# Antibody Fv variants against a LuxR-type helix-turn-helix domain

The target was an HTH luxR-type domain-containing protein from Pseudomonadota, possibly just one domain of the full protein. Its site consisted of two helices, the short loop joining them, and the start of an earlier helix.

Target sequence: MEATVETAPAGGPVSPLVQLTPTQMKVLRGVHSGQLNKQIAYELGIAEATVKAHMTALMRKLNVRNRTQVAIAAQALQI

Starting Fv: VH: QVQLVQSGAEVKKPGASVKVSCKAFGYTFTDHVIHWVRQAPGQGLEWVGWILPKNGKTNYAQKFQGRVTMTRDTSISTAYMELSRLRSDDTAVYYCARGSREYAGFDIWGQGTMVTVSS VL: DIQMTQSPSSVSASVGDRVTIACRASESVIDVLNWYQQRPGKAPQLLIYAADNLQSGVPSRFSGSGSGTDFTLTINSLQPEDFATYYCQQNFDPPSTFGGGTKLEIK

A model of the two together, with the target as the first chain:
């Protein structure tokens, strides 16, 4: 009989921010400060569609579903 | 007509530096990222870095950090890439390319500048 | 850094053939994957952006597909002018990286 080990829930003692890439952290900070995607894109040297792609990736990592929830998460994390 | 026109071929000795220019025509120079990409003879494409013409901010591939300097002169819509301490394996065609504002493709390329490093 | 693996490295095909070129990223690039054509002695030219969007002026026999890590360029009904090397590129996260290229030779 093989024993089953339950893993700890995701997001235990590790901050969600540890999982973000440097680029994703910069996107999160831009959203938090109220920048438009075009502004974030130019400052990072990436296309607007690339900002949207990073938003998709960071929303998955933060377990949120839209830009508003990203901004709320950023405020809660005091970034 | 939207285009990027680069400076002519260069022949350099090991240890020297080279500065390649890339002049933009037909669009607002400060609205687009300028990328630099090189291609050694018979080889693939290698990204060197980018410059934001509006503020001069740069991002270099780690392999070139400390040897490459990208600058621009917005009054003449021109970007520059300078590579120092040249080696024979820096022999390549160096391209500048414009980044699209909306999508991540490089939609306009310069004609390329051959830099040959030989003793 | 995100590594791009392109296959095959070369292919020889006849006019009218369908050719498929694969590109794999070492981690997800979502859809930020571009394809370029480079004819001998010329600068690369953008064919496909955002995985499956045709650049203006590119013939409809070219198409792209895929997302995440696995991408494909397809050339339907190969023409003599399609003799070139093809590169994929991720521009999702710096440093931007290219595949090793696929040289297409027309029989």
């Amino acid at each position: 009989m093989e024993a089953t080990v339950e893993t700890a829930p995701a997001g235990g003692p590790v901050s969600p921010l540890v999982q973000l890439t440097p680029t994703q952290m910069k996107v999160l900070r831009g959203v938090h400060s109220g920048q438009l995607n075009k502004q974030i894109a130019y400052e990072l040297g990436i296309a607007e569609a690339t900002v949207k792609a990073h938003m998709t990736a960071l929303m998955r990592k933060l377990n949120v579903r839209n830009r508003t929830q990203v901004a709320i998460a950023a405020q809660a994390l005091q970034i | 007509q939207v285009q990027l026109v680069q400076s002519g071929a260069e022949v350099k000795k090991p240890g020297a530096s080279v500065k390649v220019s890339c002049k933009a025509f037909g669009y607002t120079f400060t609205d687009h990222v300028i990328h630099w990409v090189r291609q050694a003879p018979g080889q693939g494409l290698e990204w060197v870095g980018w410059i934001l013409p509006k503020n001069g901010k740069t991002n270099y591939a780690q392999k070139f950090q400390g040897r490459v300097t990208m600058t621009r002169d917005t009054s003449i819509s021109t970007a520059y890439m300078e590579l120092s301490r040249l080696r024979s394996d820096d022999t390549a065609v160096y391209y500048c390319a414009r980044g699209s504002r909306e999508y991540a493709g490089f939609d306009i390329w310069g004609q390329g500048t051959m830099v040959t490093v030989s003793s | 850094d995100i590594q791009m693996t392109q296959s095959p490295s070369s292919v020889s095909a006849s006019v009218g053939d369908r050719v498929t070129i694969a590109c794999r990223a070492s981690e997800s690039v979502i859809d930020v994957l571009n394809w370029y054509q480079q004819r001998p002695g010329k600068a690369p030219q953008l064919l496909i952006y955002a995985a499956d969007n045709l650049q203006s002026g590119v013939p409809s026999r070219f198409s792209g597909s895929g997302s995440g890590t696995d991408f494909t360029l397809t050339i339907n009904s190969l023409q003599p002018e399609d003799f070139a090397t093809y590169y994929c590129q991720q521009n999702f996260d710096p440093p931007s990286t290219f595949g090793g290229g696929t040289k297409l030779e027309i029989k």

Every structure and binding outcome here was predicted by computation, and none was measured in an experiment. Binder residues carry a VH or VL label, and unlabelled residues belong to the target. Numbering runs sequentially along each chain rather than following an antibody scheme.

In the starting model, VH covered the target from Y42 to A49, including the loop at G45, while VL met T23, T50, A53 and H54. Each round was compared with the parent sequence, meaning the best design up to that point.

## CDR-H2 and CDR-H3 around the target loop

Round 1 tried VH K54N in CDR-H2, which I'd call about neutral for predicted binding. The lysine had rested against Y42 and made a backbone hydrogen bond with it, and asparagine likewise offered packing and a hydrogen bond. Nearby, VH T30 lost its bond to Y42, and VH L52 shifted from Y42 and E43 to G45. The two arrangements appeared roughly equivalent, and the parent sequence was kept.

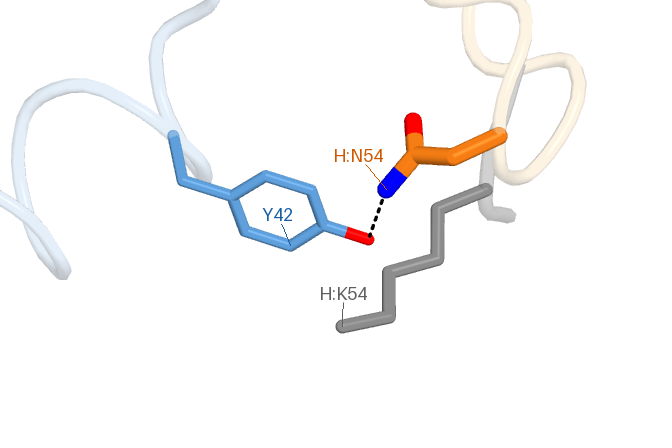
VH K54N beside target Y42, with the old side chain in gray, the new one in orange and the target in blue. In every panel, a dashed line is a polar contact in that particular model; the discussion ignores those that don't recur across predictions.

Round 2 combined VH K54V with VH R101Q in CDR-H3, and the predicted change in binding was a large decrease. Valine still lay against Y42, but the hydrogen bond there disappeared, as did the contacts of VH T30 and VH L52 with that helix. VH R101 had paired its backbone with that of E48, whereas glutamine only grazed A47 and E48. Losing these bonds could have loosened both CDRs, though the cost could not be assigned to either substitution. Neither was kept.

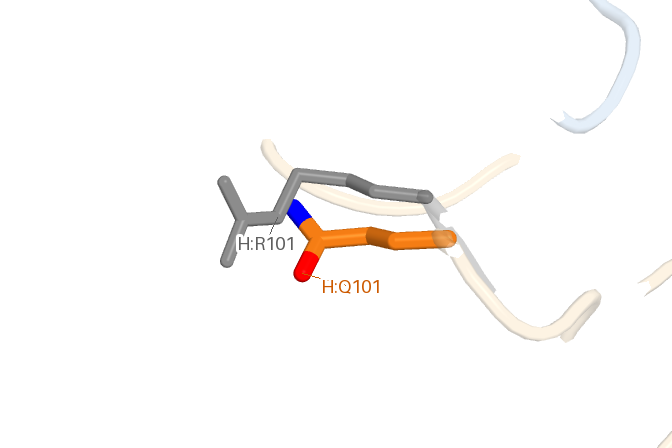
VH R101Q, with no target residue near enough to be drawn.

With VH A104L in round 3, the modelled complex seemed far more loosely bound. This CDR-H3 alanine had sat just within reach of A47 and T50, and with leucine the Fv could not be placed reliably on the target. My inference was that the space was too tight for a long, branched side chain, so light contact need not mean spare room. Alanine stayed.

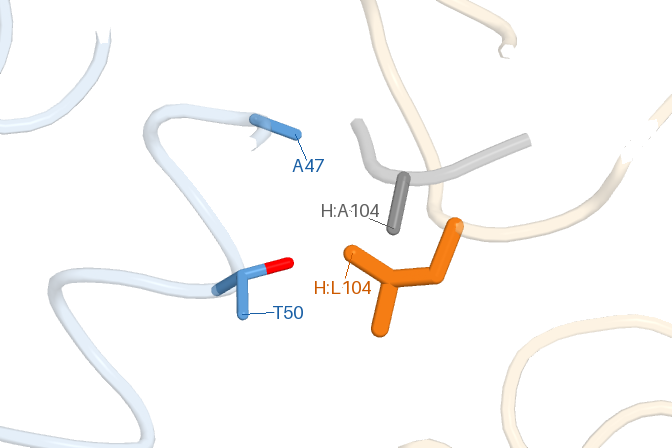
VH A104L with target A47 and T50.

## CDR-L3 beside T23

Following VL D93I in round 4, predicted binding was sharply reduced. The aspartate had hydrogen-bonded to T23 and leaned on H54, while the isoleucine variant gave no dependable binding geometry and was dropped. An isoleucine side chain cannot accept a hydrogen bond from a threonine hydroxyl, which probably made it a poor match for this polar patch.

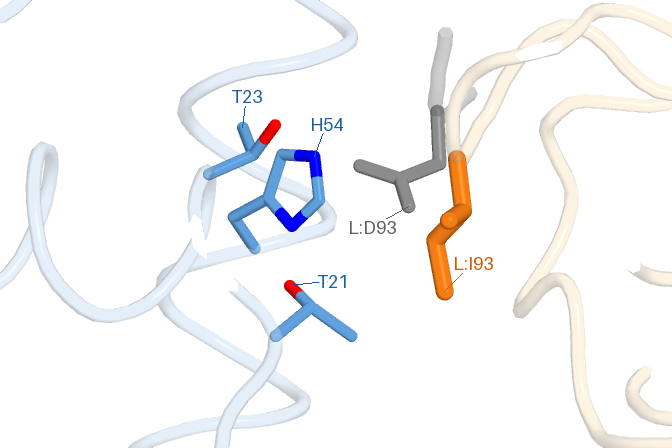
VL D93I with target T21, T23 and H54.

## The VH contacts from Y42 to T50

Round 5 tried VH Y103L, which I'd call a loser for predicted binding. The CDR-H3 tyrosine had packed against A49, but leucine only brushed A47 and A49, and VH L52 traded E43 for G45. A broad aromatic ring may have covered this alanine surface better than a branched aliphatic group could. The tyrosine was retained.

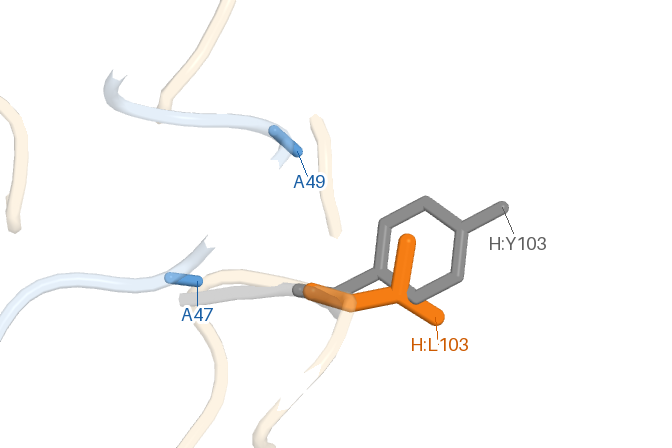
VH Y103L with target A47 and A49.

Round 6 paired VH L52N with VH R101K, and the predicted change in binding was essentially none. Asparagine gave up leucine's packing against Y42 and E43 and merely skimmed Y42 and G45. Lysine preserved the main-chain bond to E48, so that bond did not require arginine. Elsewhere, VL I30 reached T56, VL V32 left T50, and VH T30 and VH K54 lost their backbone bonds with Y42. The parent sequence stood.

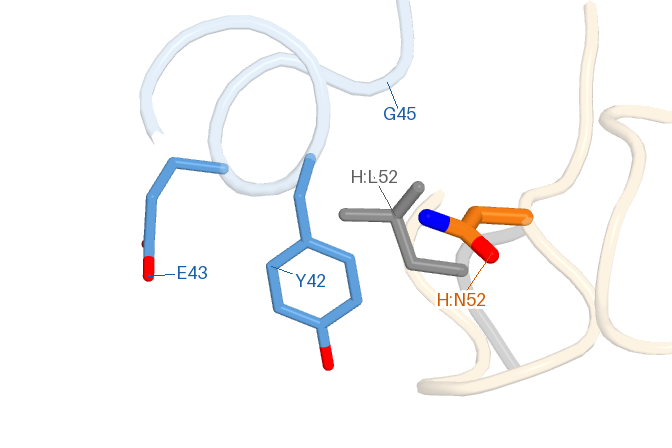
VH L52N with target Y42, E43 and G45.

With VH L52I in round 7, the modelled complex seemed more tightly bound, and this variant became the parent sequence. Where leucine had lain against Y42 and E43, isoleucine settled on G45, joining VH V33 and VH W50. Glycine leaves its backbone exposed, and a beta-branched side chain may have fitted closely over it. The surrounding gains and losses matched those of round 6, which pointed toward the local fit as the difference.

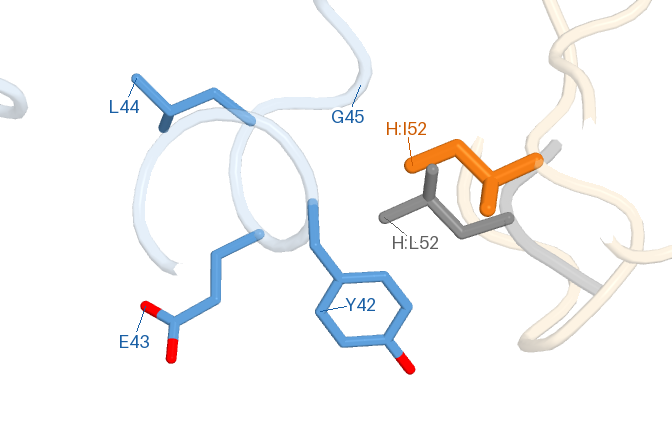
VH L52I with target Y42, E43, L44 and G45.

Following VH A104V in round 8, predicted binding was greatly reduced. Valine packed against A49 and T50, where alanine had made only glancing contact with A47 and T50, and VH I52 picked up Y42. These added contacts did not explain the loss. Taken with the leucine result, they suggested that branched bulk here crowded the interface or strained CDR-H3. The variant was discarded.

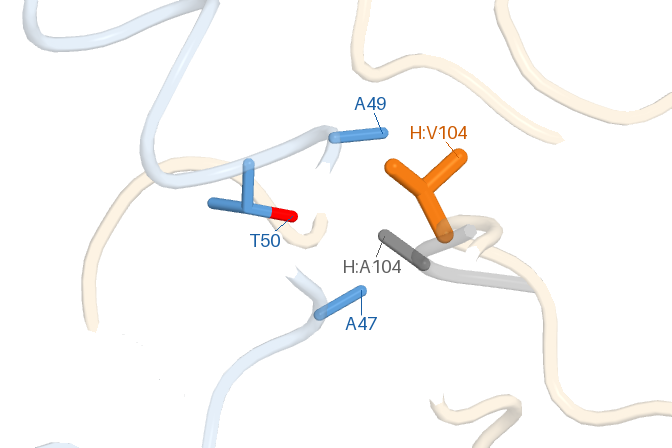
VH A104V with target A47, A49 and T50.

## CDR-L1 and CDR-L3 along the helices

Round 9 tried VL D93Y, which I'd call a loser for predicted binding by a wide margin. In place of aspartate's defined contacts with T23 and H54, there was no trustworthy bound arrangement to inspect. Tyrosine can form hydrogen bonds, but its bulky, neutral side chain was apparently no replacement for a carboxylate. The parent sequence was unchanged.

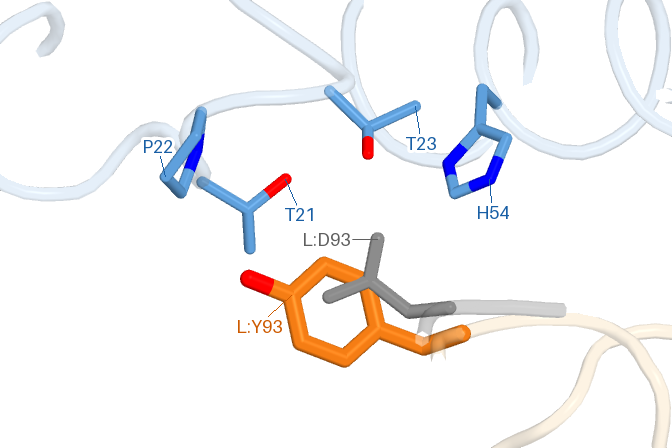
VL D93Y with target T21, P22, T23 and H54.

Round 10 combined VL I30Y with VL D93Y, and the computed change in binding was a steep decrease. In CDR-L1, VL Y30 kept isoleucine's contacts with A53 and T56 and added A57. VL Y93 lay against T21 and T23, but lacked aspartate's hydrogen bond to T23 and its contact with H54. Since VL D93Y had fared badly alone, the wider packing apparently could not make up for it. Neither substitution went forward.

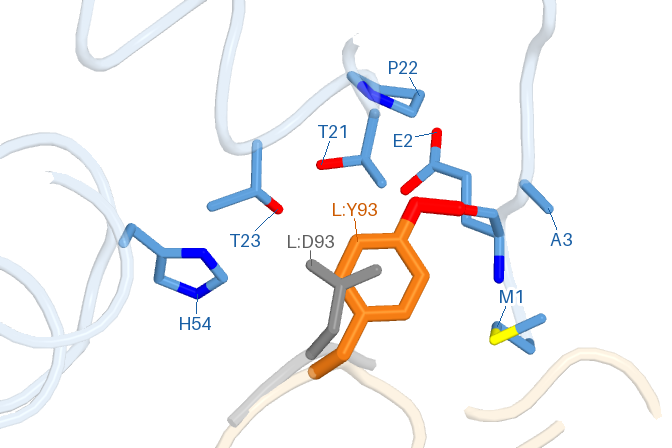
VL D93Y with target residues including T21, P22, T23 and H54.

## CDR-H3 and CDR-L3 on the helix from A49 to H54

With VH A104P in round 11, the predicted complex seemed more tightly bound, and proline entered the parent sequence. Like alanine, it only brushed A47 and T50, now along with A49, while VL V32 regained its packing against T50. Proline is compact and restricts the backbone, so it may have held CDR-H3 in a suitable shape without the projecting branches of valine or leucine.

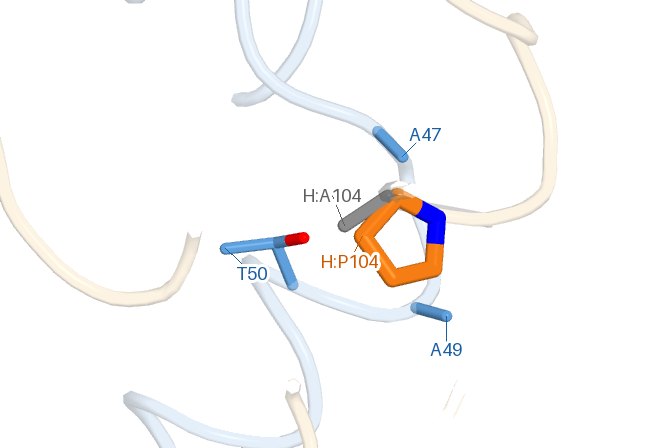
VH A104P with target A47, A49 and T50.

Following VL F92T in round 12, predicted binding was much reduced. Phenylalanine had covered A53 and H54, whereas threonine kept only the backbone hydrogen bond with H54. VL I30 moved from T56 to H54, and VL D93 left H54 while gaining a bond to the T23 backbone. Those adjustments apparently did not replace the ring's broad nonpolar surface, and phenylalanine stayed.

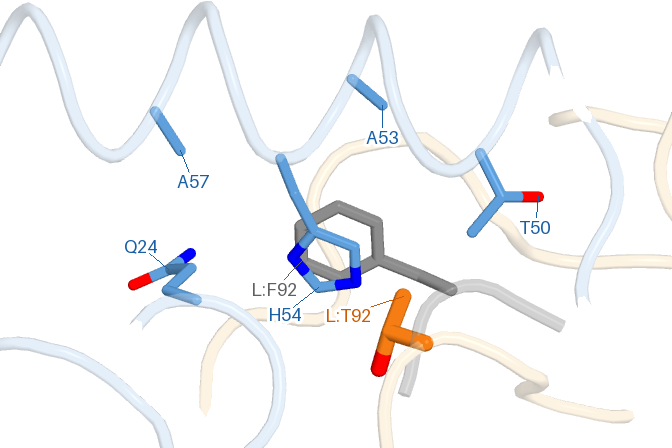
VL F92T with target Q24, T50, A53, H54 and A57.

## The flanks at Y42 and at T23 and H54

Round 13 tried VH N55D, which I'd call roughly neutral for predicted binding. This CDR-H2 asparagine had scarcely reached Y42, and aspartate made no persistent contact with the target. The position was probably too peripheral for the added charge to matter, and the substitution was not carried forward.

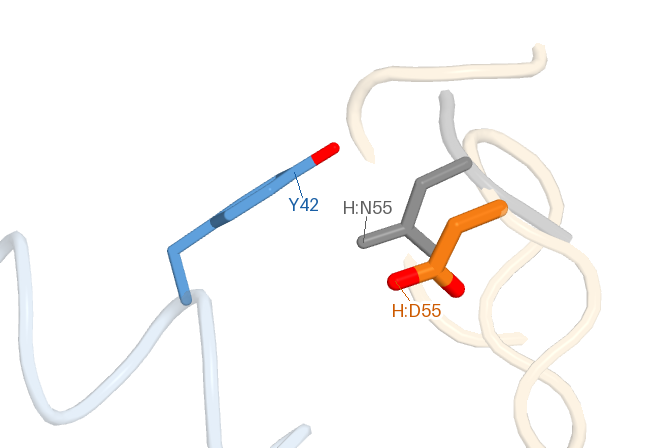
VH N55D with target Y42.

Round 14 paired VH R101Y with VL D93E, and the predicted change in binding was an increase. Both entered the parent sequence. Tyrosine kept the main-chain bond to E48 and added packing across A41, Y42 and G45, although VH K54 came away from Y42. Glutamate no longer leaned on H54 as aspartate had. It lay against T21 and T23 and hydrogen-bonded to both, as well as to the T23 backbone. Its extra methylene plausibly carried the carboxylate closer to those donors while the tyrosine covered the end of the other helix, but neither substitution was tested alone.

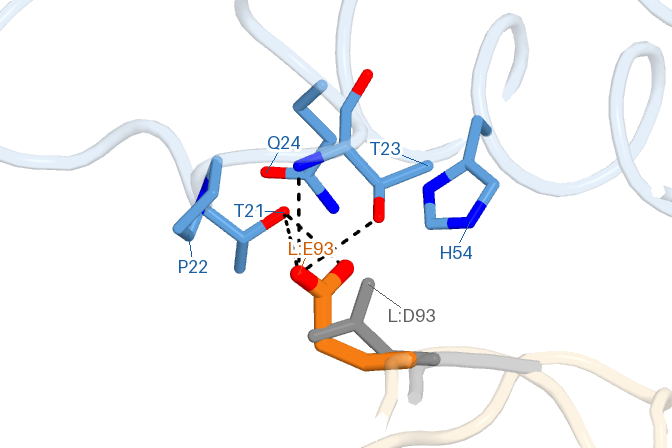
VL D93E with target T21, P22, T23, Q24 and H54.

With VH I52R and VL F92L in round 15, the modelled complex seemed more loosely bound. Arginine exchanged isoleucine's seat on G45 for packing against Y42 and hydrogen bonds to the backbone of Y42 and E43. Leucine kept phenylalanine's interactions with H54 but lost A53. Either loss of nonpolar coverage could have outweighed the new bonds, and the pair was set aside.

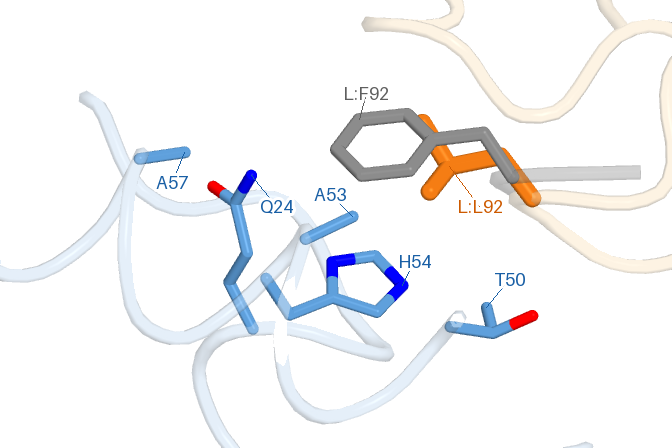
VL F92L with target Q24, T50, A53, H54 and A57.

## CDR-H3 and CDR-L1 at the centre of the site

Following VH Y103W in round 16, predicted binding was essentially unaltered. In this parent sequence the tyrosine only skimmed A47 and A49, and tryptophan made fuller contact with A49. Given the earlier leucine result, aromatic character seemed to matter more than ring size. Tyrosine remained.

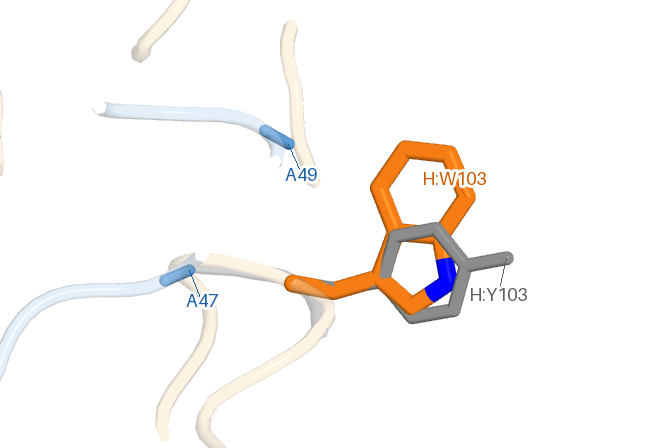
VH Y103W with target A47 and A49.

Round 17 combined VH Y101K with VL V32F, a pair I'd call a heavy loser for predicted binding. The tyrosine had spanned A41, Y42 and G45 while bonding to the E48 backbone, and the valine had rested on T50. The variant could not be positioned with any certainty and was dropped. Removing the VH ring or crowding T50 with phenylalanine could have been responsible, but the two effects were not separated.

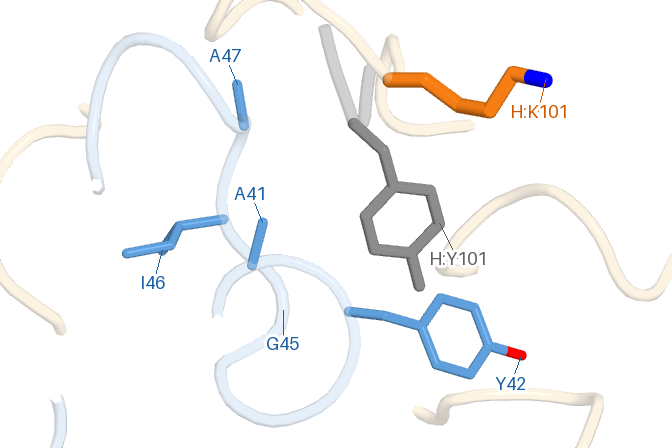
VH Y101K with target A41, Y42, G45, I46 and A47.

## The interface as a whole

The best design of the series was the round 14 variant, carrying VH L52I, VH R101Y, VH A104P and VL D93E. It ranked far above the start in predicted binding, and its interface was modelled with confidence.

Final Fv: VH: QVQLVQSGAEVKKPGASVKVSCKAFGYTFTDHVIHWVRQAPGQGLEWVGWIIPKNGKTNYAQKFQGRVTMTRDTSISTAYMELSRLRSDDTAVYYCARGSYEYPGFDIWGQGTMVTVSS VL: DIQMTQSPSSVSASVGDRVTIACRASESVIDVLNWYQQRPGKAPQLLIYAADNLQSGVPSRFSGSGSGTDFTLTINSLQPEDFATYYCQQNFEPPSTFGGGTKLEIK

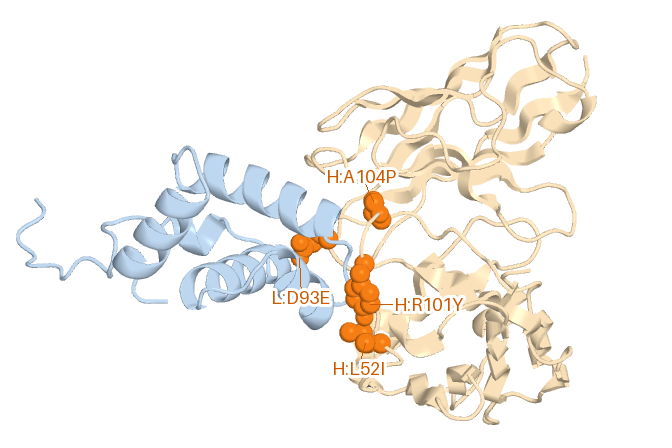
The whole final complex, with the target in pale blue, the binder in pale orange and the side chains that differ from the start as orange spheres.

On the VH side, the predictions favored nonpolar cover over target G45 from VH V33, VH W50 and VH I52. Around it, VH K57 bonded to the E43 backbone, and the main chain of VH Y101 and VH E102 paired with E48 and A49. They also favored an aromatic residue at VH 103 and a compact proline at VH 104.

On the VL side, the preferred design placed the aliphatic VL I30 and VL V32 against A53 and T50, and the ring of VL F92 across A53 and H54. VL 93 did best with a carboxylate facing T21 and T23, especially glutamate in combination with tyrosine at VH 101.

The predictions argued against branched side chains at VH 104, leucine at VH 103, a small polar residue at VL 92, and hydrophobic or aromatic residues at VL 93. Arginine at VH 52, phenylalanine at VL 32 and loss of the backbone pairing with E48 were also suspect, though each appeared only in a variant with two substitutions.